The target is the toxin co-regulated pilus biosynthesis Q family protein from Salmonella enterica.

Target sequence: MSTPTPQLTGTPVKALSSGPEWKAAAGITLQESLTAWAEKADCPNGGHWIVIWQTPVDYLVEAPLTFRGSFESALDQVFDLYRPAEKRLYAEASRAQCLVSVTGRPVDR

Starting nanobody, numbered sequentially along the chain: QVQLVETGGGLVQPGGSLRLSCTASGFIFSKKNMTWYRQAPGKQRELVAVISRRDGNANYTDSVRGRFTISRDNTKNMVYLQMNSLKPEDTAVYYCNVDGGGSWGQGTQVTVSS

Backbone model:
């Protein structure tokens, strides 16, 4: 039987999730999920990010998704996940403007 | 069915002001980001401004920043575009739109000319 003494350091080692989490709930659309993420994403110039969804194409999130990292990283991860989808979605993010534009084509129409 | 009706356009001299209004119906207005676009003859429709469903946070294309102000009134299901210091290059038909982008109104003509 061993009873460890109290730790001398203040921080456990757990390599830890230090970035924010970005969650999309099953039963919510991708558009709604990303719009909600943007509202929680701080903008360097004040305020928050805004998503402009410029396509009628949307997807229902079928199972809960969780991503970790910066807002832009979470966007990259989720659009990578949806790359094989039947109708492809394209996203452009600008940190300078704090805008995400989602389209059904590589260029805005 | 989404319906968007733009009003407030007109003829104005350079340096003048106009206020555009957009009445929206057919969706839950308070849950959607709203956008103004414009289209000059022979050109593609281009983004002018967007306003968040939350907080009224807004962003603008560079050519109108500092001159135009987008706002919304969730109690009236209306979006506005205050346009100041108008220039001839602002001449276009102006359209509001909603996230999802499937329906357009007739737009309202803005003409900036002497």
């Amino acid at each position: 039987m061993s009873t460890p003494t109290p730790q001398l350091t203040g921080t456990p080692v757990k390599a830890l999730s230090s970035g924010p989490e970005w969650k999309a709930a099953a039963g919510i659309t991708l558009q709604e999920s990303l719009t909600a993420w943007a509202e929680k994403a701080d903008c360097p110039n004040g305020g928050h990010w805004i998503v402009i969804w410029q396509t009628p194409v949307d997807y229902l999130v079928e199972a809960p998704l969780t991503f970790r990292g910066s807002f832009e990283s979470a966007l990259d991860q989720v659009f990578d996940l949806y790359r094989p989808a039947e109708k492809r979605l394209y996203a452009e993010a600008s940190r300078a403007q704090c805008l995400v534009s989602v389209t059904g084509r590589p260029v805005d129409r | 069915q989404v319906q968007l009706v733009e009003t407030g356009g007109g003829l104005v001299q350079p340096g003048g002001s106009l206020r555009l209004s957009c009445t929206a119906s057919g969706f839950i207005f308070s849950k959607k980001n709203m956008t103004w676009y414009r289209q000059a003859p022979g050109k593609q429709r281009e983004l002018v401004a967007v306003i968040s469903r939350r907080d009224g946070n807004a962003n603008y294309t560079d050519s109108v920043r500092g001159r135009f102000t987008i706002s919304r009134d969730n109690t009236k299901n209306m979006v506005y575009l205050q346009m100041n210091s108008l220039k001839p290059e602002d001449t276009a038909v102006y359209y509001c739109n909603v996230d999802g982008g499937g329906s357009w109104g007739q737009g309202t003509q803005v003409t900036v000319s002497s």

Every structure and binding effect here is computed, and none has been measured.

## Step 1: G100S

In the binder's CDR3, Gly100 makes a backbone-to-backbone hydrogen bond with target Trp53. How does G100S change affinity relative to the reference, the best design so far?

Prediction: It probably lowers it. Serine only grazes target Trp53, Thr55 and Pro56, and both it and binder Asp99 lose their hydrogen bonds to Trp53. Glycine's flexibility may be what lets these backbones meet.

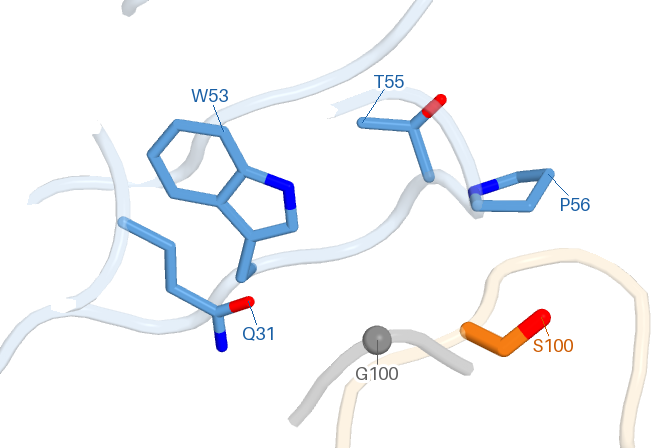
G100S near target Trp53, Thr55 and Pro56, with the old side chain gray, the new one orange and target residues blue. The close-ups each come from a single predicted structure, whose polar contacts are dashed; only those that persist from model to model count as bonds in the text.

## Step 2: R54H

Binder Arg54, in CDR2, rests against target Glu39. In which direction does R54H push binding?

Prediction: Downward. Histidine still touches Glu39, but binder Arg53 no longer packs there, and binder Asn57 loses its hydrogen bond to target His48. A shorter, mostly neutral ring may suit this acidic spot less well.

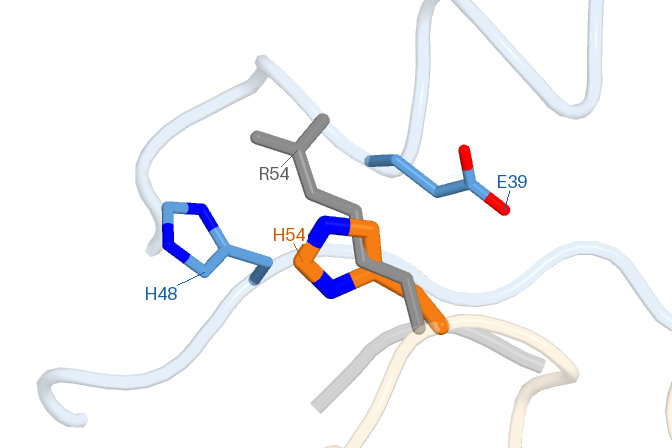
R54H with target Glu39 and His48.

## Step 3: R53Q

Next door, binder Arg53 forms salt bridges with Glu32 and Glu39 on the target's helix and leans on its Thr35. Would the nanobody bind better or worse after R53Q?

Prediction: Much worse. No reliable bound structure emerges. Glutamine is shorter and uncharged, so the lost salt bridges are the likely cause.

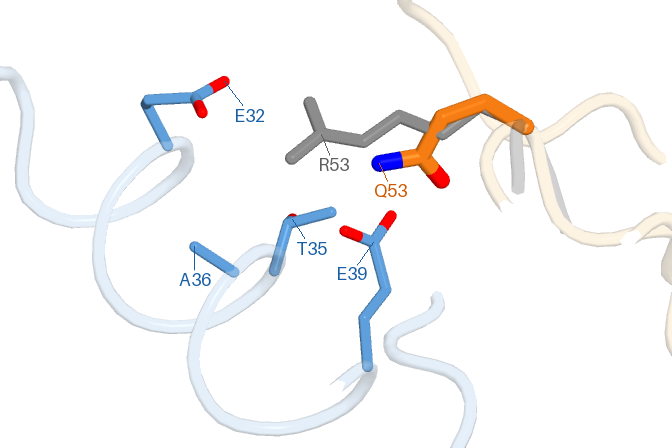
R53Q laid onto the earlier design's pose, with target Glu32, Thr35 and Glu39.

## Step 4: V50P

Binder Val50, at the start of CDR2, sits against Ile50 and Ile52 on a target strand. How does V50P compare with the reference?

Prediction: It probably outperforms it. Proline keeps both isoleucines and also reaches target Leu99, while binder Asp99 gains contact with Ile52. The compact ring seems to fit this hydrophobic patch more fully. Pro50 joins the reference.

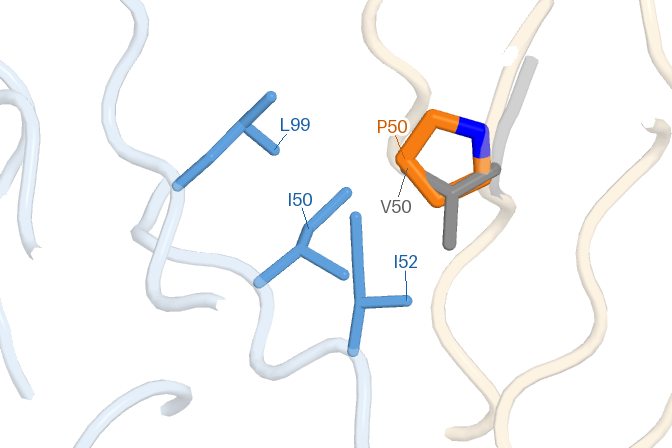
V50P with target Ile50, Ile52 and Leu99.

## Step 5: T35P

The binder's own Thr35, in CDR1, just brushes target Ile52. What does T35P do to affinity?

Prediction: Lowers it sharply. Proline settles against Ile52, but binder Leu47 and Asp99 lose touch with that residue, and binder Asn57 stops packing against target His48. Lacking a backbone NH, proline may disturb the strand that supports these neighbours.

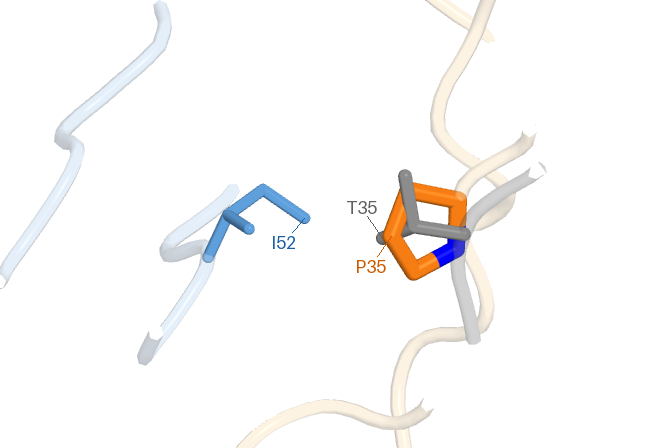
T35P with target Ile52.

## Step 6: N33Y and P50V

Binder Asn33, in CDR1, hydrogen-bonds to the backbone of target Val51, while Pro50 covers the hydrophobic patch. How do N33Y and P50V together change affinity?

Prediction: They probably lower it greatly. The complex cannot be modelled with confidence. Valine undoes the gain from step 4, and tyrosine may be too large for asparagine's job, but their shares cannot be separated.

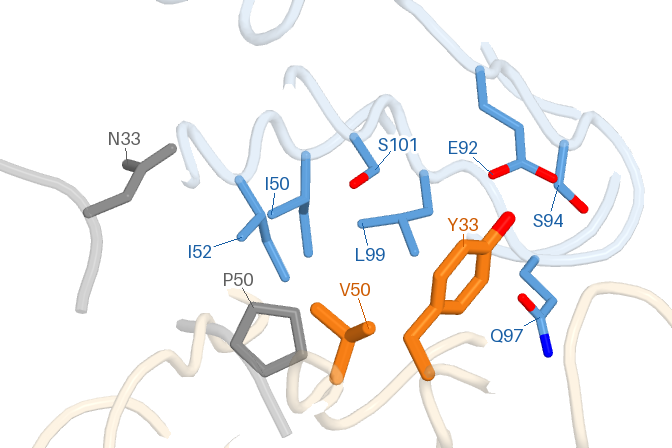
N33Y and P50V with target residues including Ile50, Ile52 and Leu99.

## Step 7: N33S and S52L

Binder Asn33 holds the backbone of target Val51, and binder Ser52, in CDR2, lies against target Ile50. Which way do N33S and S52L push binding?

Prediction: Steeply downward. No dependable pose is found. Serine could be too short to reach Val51, leucine could crowd the target's strand, or both.

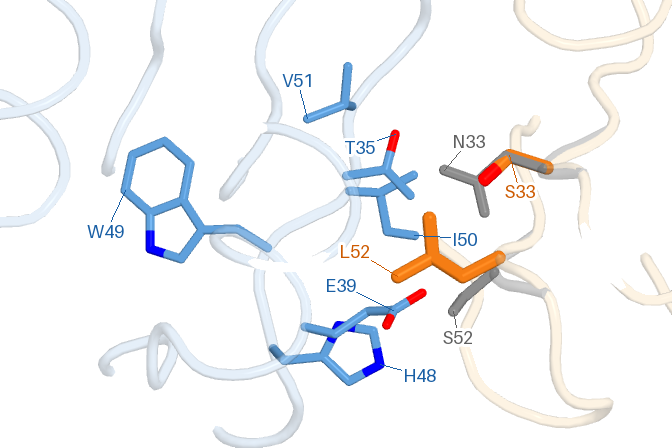
N33S and S52L laid onto the earlier design's pose, with target His48, Ile50 and Val51.

## Step 8: N57H

Binder Asn57, in CDR2, touches target His48 and hydrogen-bonds to its backbone. Would binding be better or worse after N57H?

Prediction: Better. Histidine keeps that bond and spreads across target Gly47, His48 and Ile50. Contacts shift elsewhere too, but the likely benefit is a broader surface with the same ability to hydrogen-bond. His57 is carried forward.

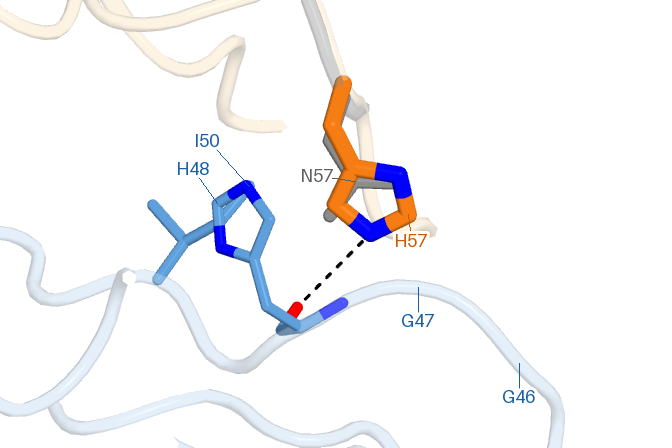
N57H with target Gly47, His48 and Ile50.

## Step 9: S52D

Binder Ser52 is a small side chain nestled against target Ile50. How does S52D fare against the reference?

Prediction: It probably underperforms. Aspartate trades Ile50 for a hydrogen bond with target His48. Binder Arg54 gains a salt bridge with target Glu39 but loses a bond to its backbone. The new polar contacts may not repay the cost of placing a charge beside a hydrophobic patch.

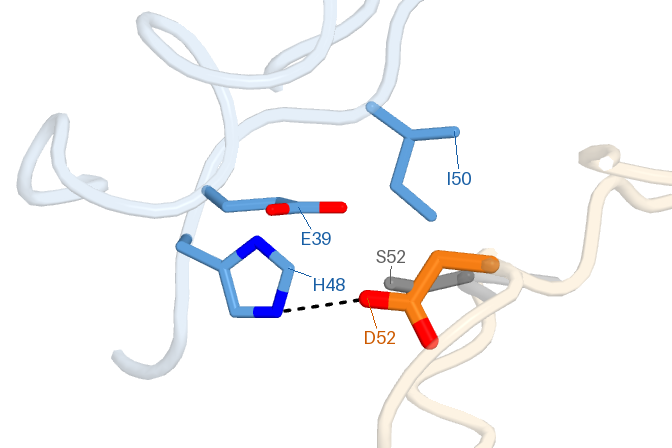
S52D with target Glu39, His48 and Ile50.

## Step 10: P50I

Binder Pro50 touches target Ile50, Ile52 and Leu99. What does P50I do to affinity?

Prediction: Lowers it substantially. The binder has no convincing placement on the target. Isoleucine is hydrophobic too, which suggests that proline's shape or backbone constraint matters.

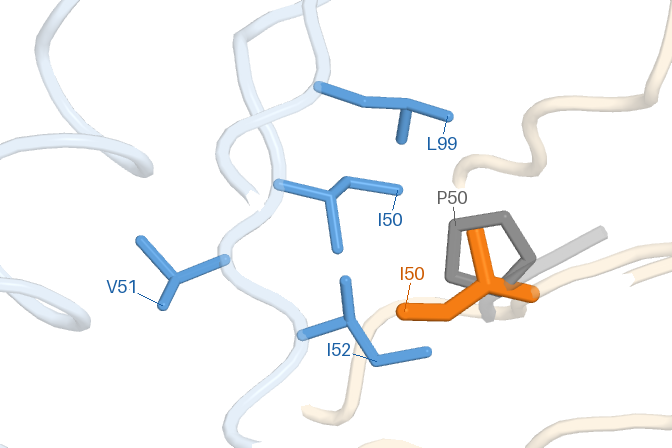
P50I with target Ile50, Ile52 and Leu99.

## Step 11: D99Y

In CDR3, binder Asp99 lies against target Ile52 and Trp53 and hydrogen-bonds to the Trp53 backbone. How does D99Y change affinity?

Prediction: It probably lowers it a great deal. Tyrosine loses the bond and only skims target Trp53 and Thr55, while binder Leu47 leaves Ile52. Polar contacts appear elsewhere, but the bulky ring seems a poor substitute for a short hydrogen-bonding side chain.

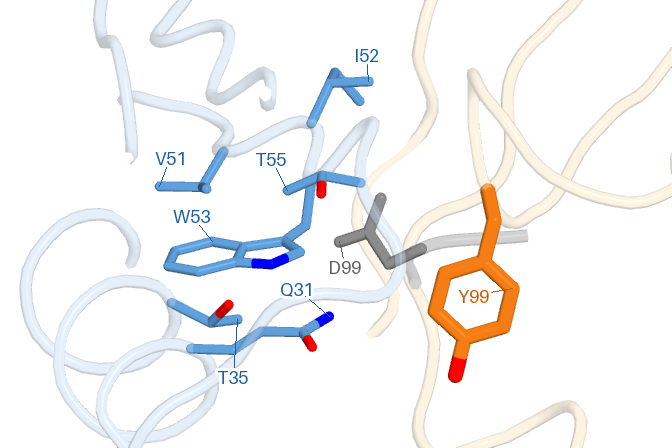
D99Y with target Ile52, Trp53 and Thr55.

## Step 12: P50Y

Binder Pro50 sets its small ring against target Ile50, Ile52 and Leu99. In which direction does P50Y push binding?

Prediction: Far downward. No trustworthy complex results, plausibly because tyrosine needs more room than this site offers.

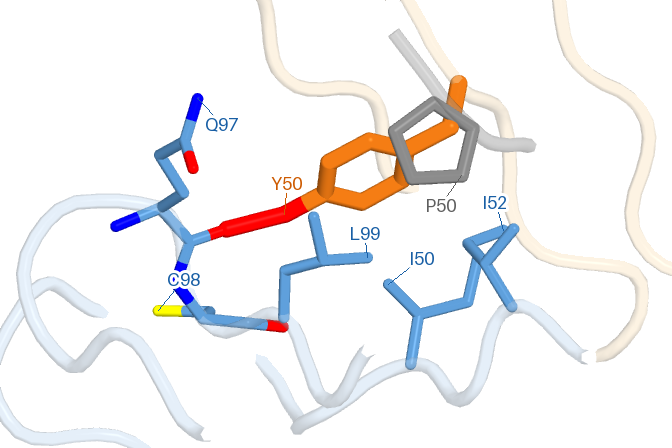
P50Y with target Ile50, Ile52 and Leu99.

## Step 13: P50V and D99T

Binder Pro50 spans the hydrophobic patch, and binder Asp99 touches target Ile52 and Trp53. Would binding be better or worse after P50V and D99T?

Prediction: Much worse. Valine keeps the target's isoleucines but misses its Leu99. Threonine preserves the hydrogen bond to the Trp53 backbone but loses aspartate's packing. Both swaps thin the interface, so either or both could be responsible.

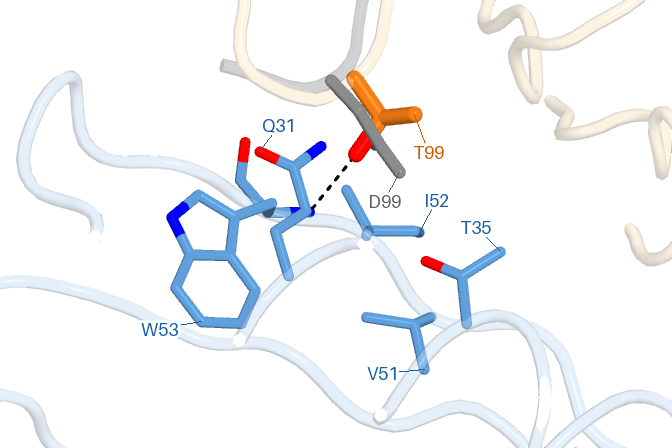
D99T with target Ile52 and Trp53.

## Step 14: R53T and R54H

Binder Arg53 pairs with target Glu32 and Glu39, while binder Arg54 touches Glu39 and bonds to its backbone. How does the design with R53T and R54H compare with the reference?

Prediction: It probably falls far short. Both new residues make only glancing contact with the helix, and the salt bridges vanish. Together with steps 2 and 3, this suggests the helix favors long, positive side chains.

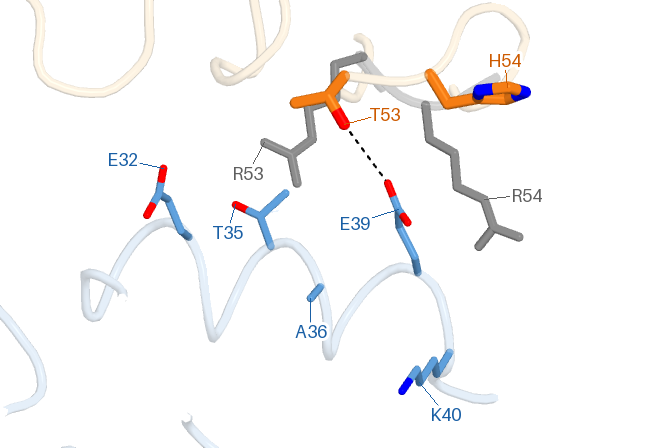
R53T and R54H with target Glu32, Thr35 and Glu39.

## Step 15: R54K and N59S

Binder Arg54 holds target Glu39. Further along CDR2, Asn59 bonds to the backbones of target His48 and Cys98 and touches target Ile50 and Leu99. What do R54K and N59S do to affinity?

Prediction: They raise it. Lysine keeps arginine's charge and contacts. Serine bonds to the backbone of target Gln97 instead and stays against Leu99, which binder Leu47 now reaches too. Other contacts are lost, so the gain has no clear explanation, and neither swap can take sole credit. Both enter the reference.

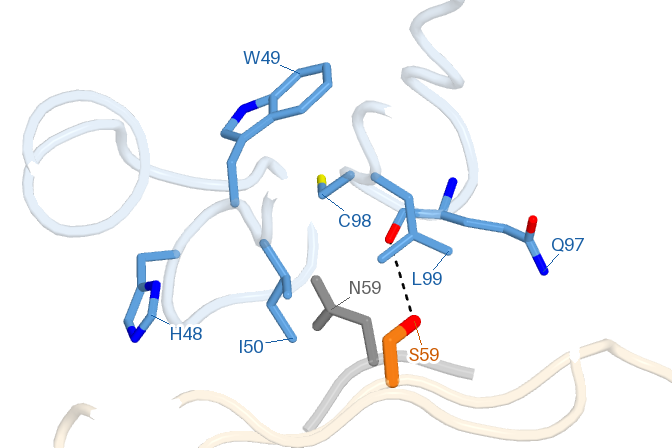
N59S with target His48, Gln97, Cys98 and Leu99.

## Step 16: P50I

In the updated reference, binder Pro50 still touches target Ile50, Ile52 and Leu99. How does P50I change affinity here?

Prediction: It probably lowers it sharply. This time a pose is retained, with contacts to both target isoleucines, but neither the new residue nor binder Leu47 reaches Leu99. A branched side chain seems to fit the patch less well than the ring.

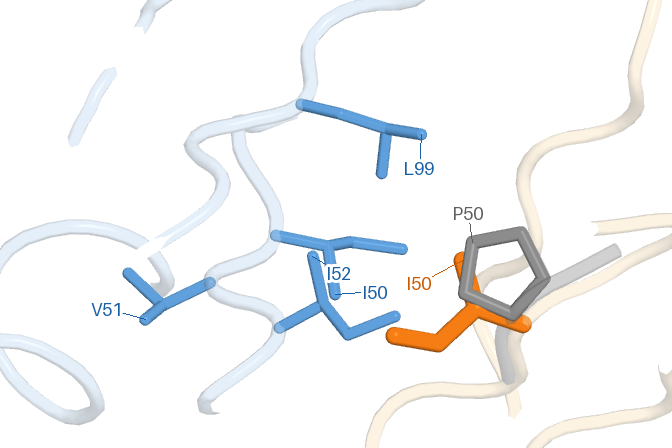
P50I with target Ile50, Ile52 and Leu99.

## Step 17: P50Y

Binder Pro50 shares target Leu99 with binder Leu47 and Ser59. Which way does P50Y push binding in this setting?

Prediction: Strongly downward. As in step 12, no credible bound structure appears. Even with a smaller residue at binder position 59, tyrosine is probably too bulky.

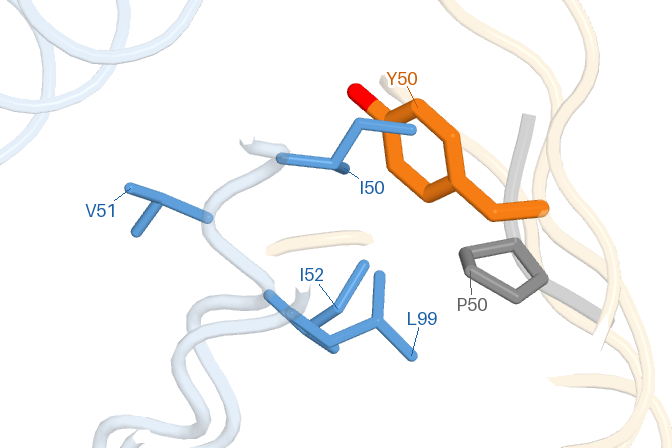
P50Y with target Ile50, Ile52 and Leu99.

## Step 18: G100M

Binder Gly100 still pairs its backbone with that of target Trp53. Would the nanobody bind better or worse after G100M?

Prediction: Worse, apparently. Methionine loses the hydrogen bond and lightly brushes target Gln31, Trp53, Thr55 and Pro56, although binder Asp99 gains a bond to Gln31. Since serine also lost the pairing, even a small side chain may disturb it.

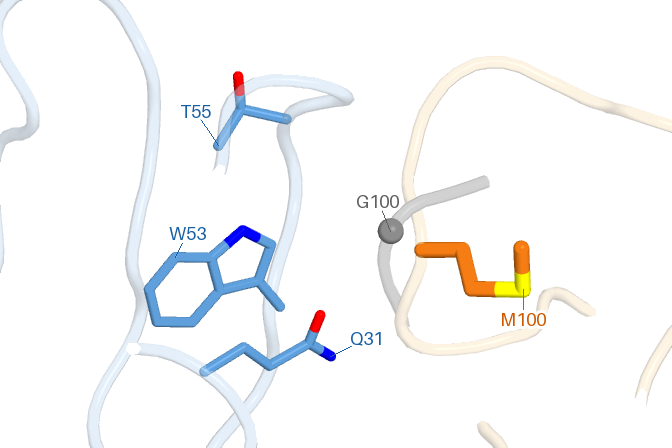
G100M with target Gln31, Trp53 and Thr55.

## What this target wants

The best design comes from step 15 and carries V50P, R54K, N57H and N59S. It is predicted to bind far better than the starting nanobody, with a confidently modelled interface.

Final sequence: QVQLVETGGGLVQPGGSLRLSCTASGFIFSKKNMTWYRQAPGKQRELVAPISRKDGHASYTDSVRGRFTISRDNTKNMVYLQMNSLKPEDTAVYYCNVDGGGSWGQGTQVTVSS

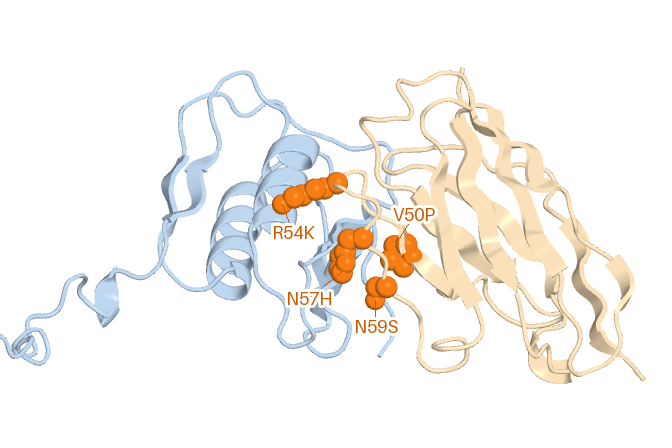
The final complex, with the target pale blue, the binder pale orange and side chains that differ from the start as orange spheres.

On the target's hydrophobic patch of Ile50, Ile52 and Leu99, the predictions favor proline at binder position 50, flanked by Leu47 and a small, uncharged Ser52. At the acidic helix, they favor long, positive side chains: Arg53 to bridge target Glu32 and Glu39, and lysine or arginine at binder position 54.

Exposed target backbone calls for well-placed hydrogen bonds. Binder His57 meets His48, Asn33 meets Val51, and Asp99 and Gly100 meet Trp53. Binder Ser59 meets Gln97, though it was only tried alongside Lys54. Binder Tyr37 also bonds to target Gln54, but, like Leu47, it was never varied.

In the binder, the predictions argue against replacing Pro50 with valine, isoleucine or tyrosine, or removing the positive charge at 53 or 54. They also disfavor proline at 35, aspartate at 52, tyrosine at 99 and an added side chain at 100.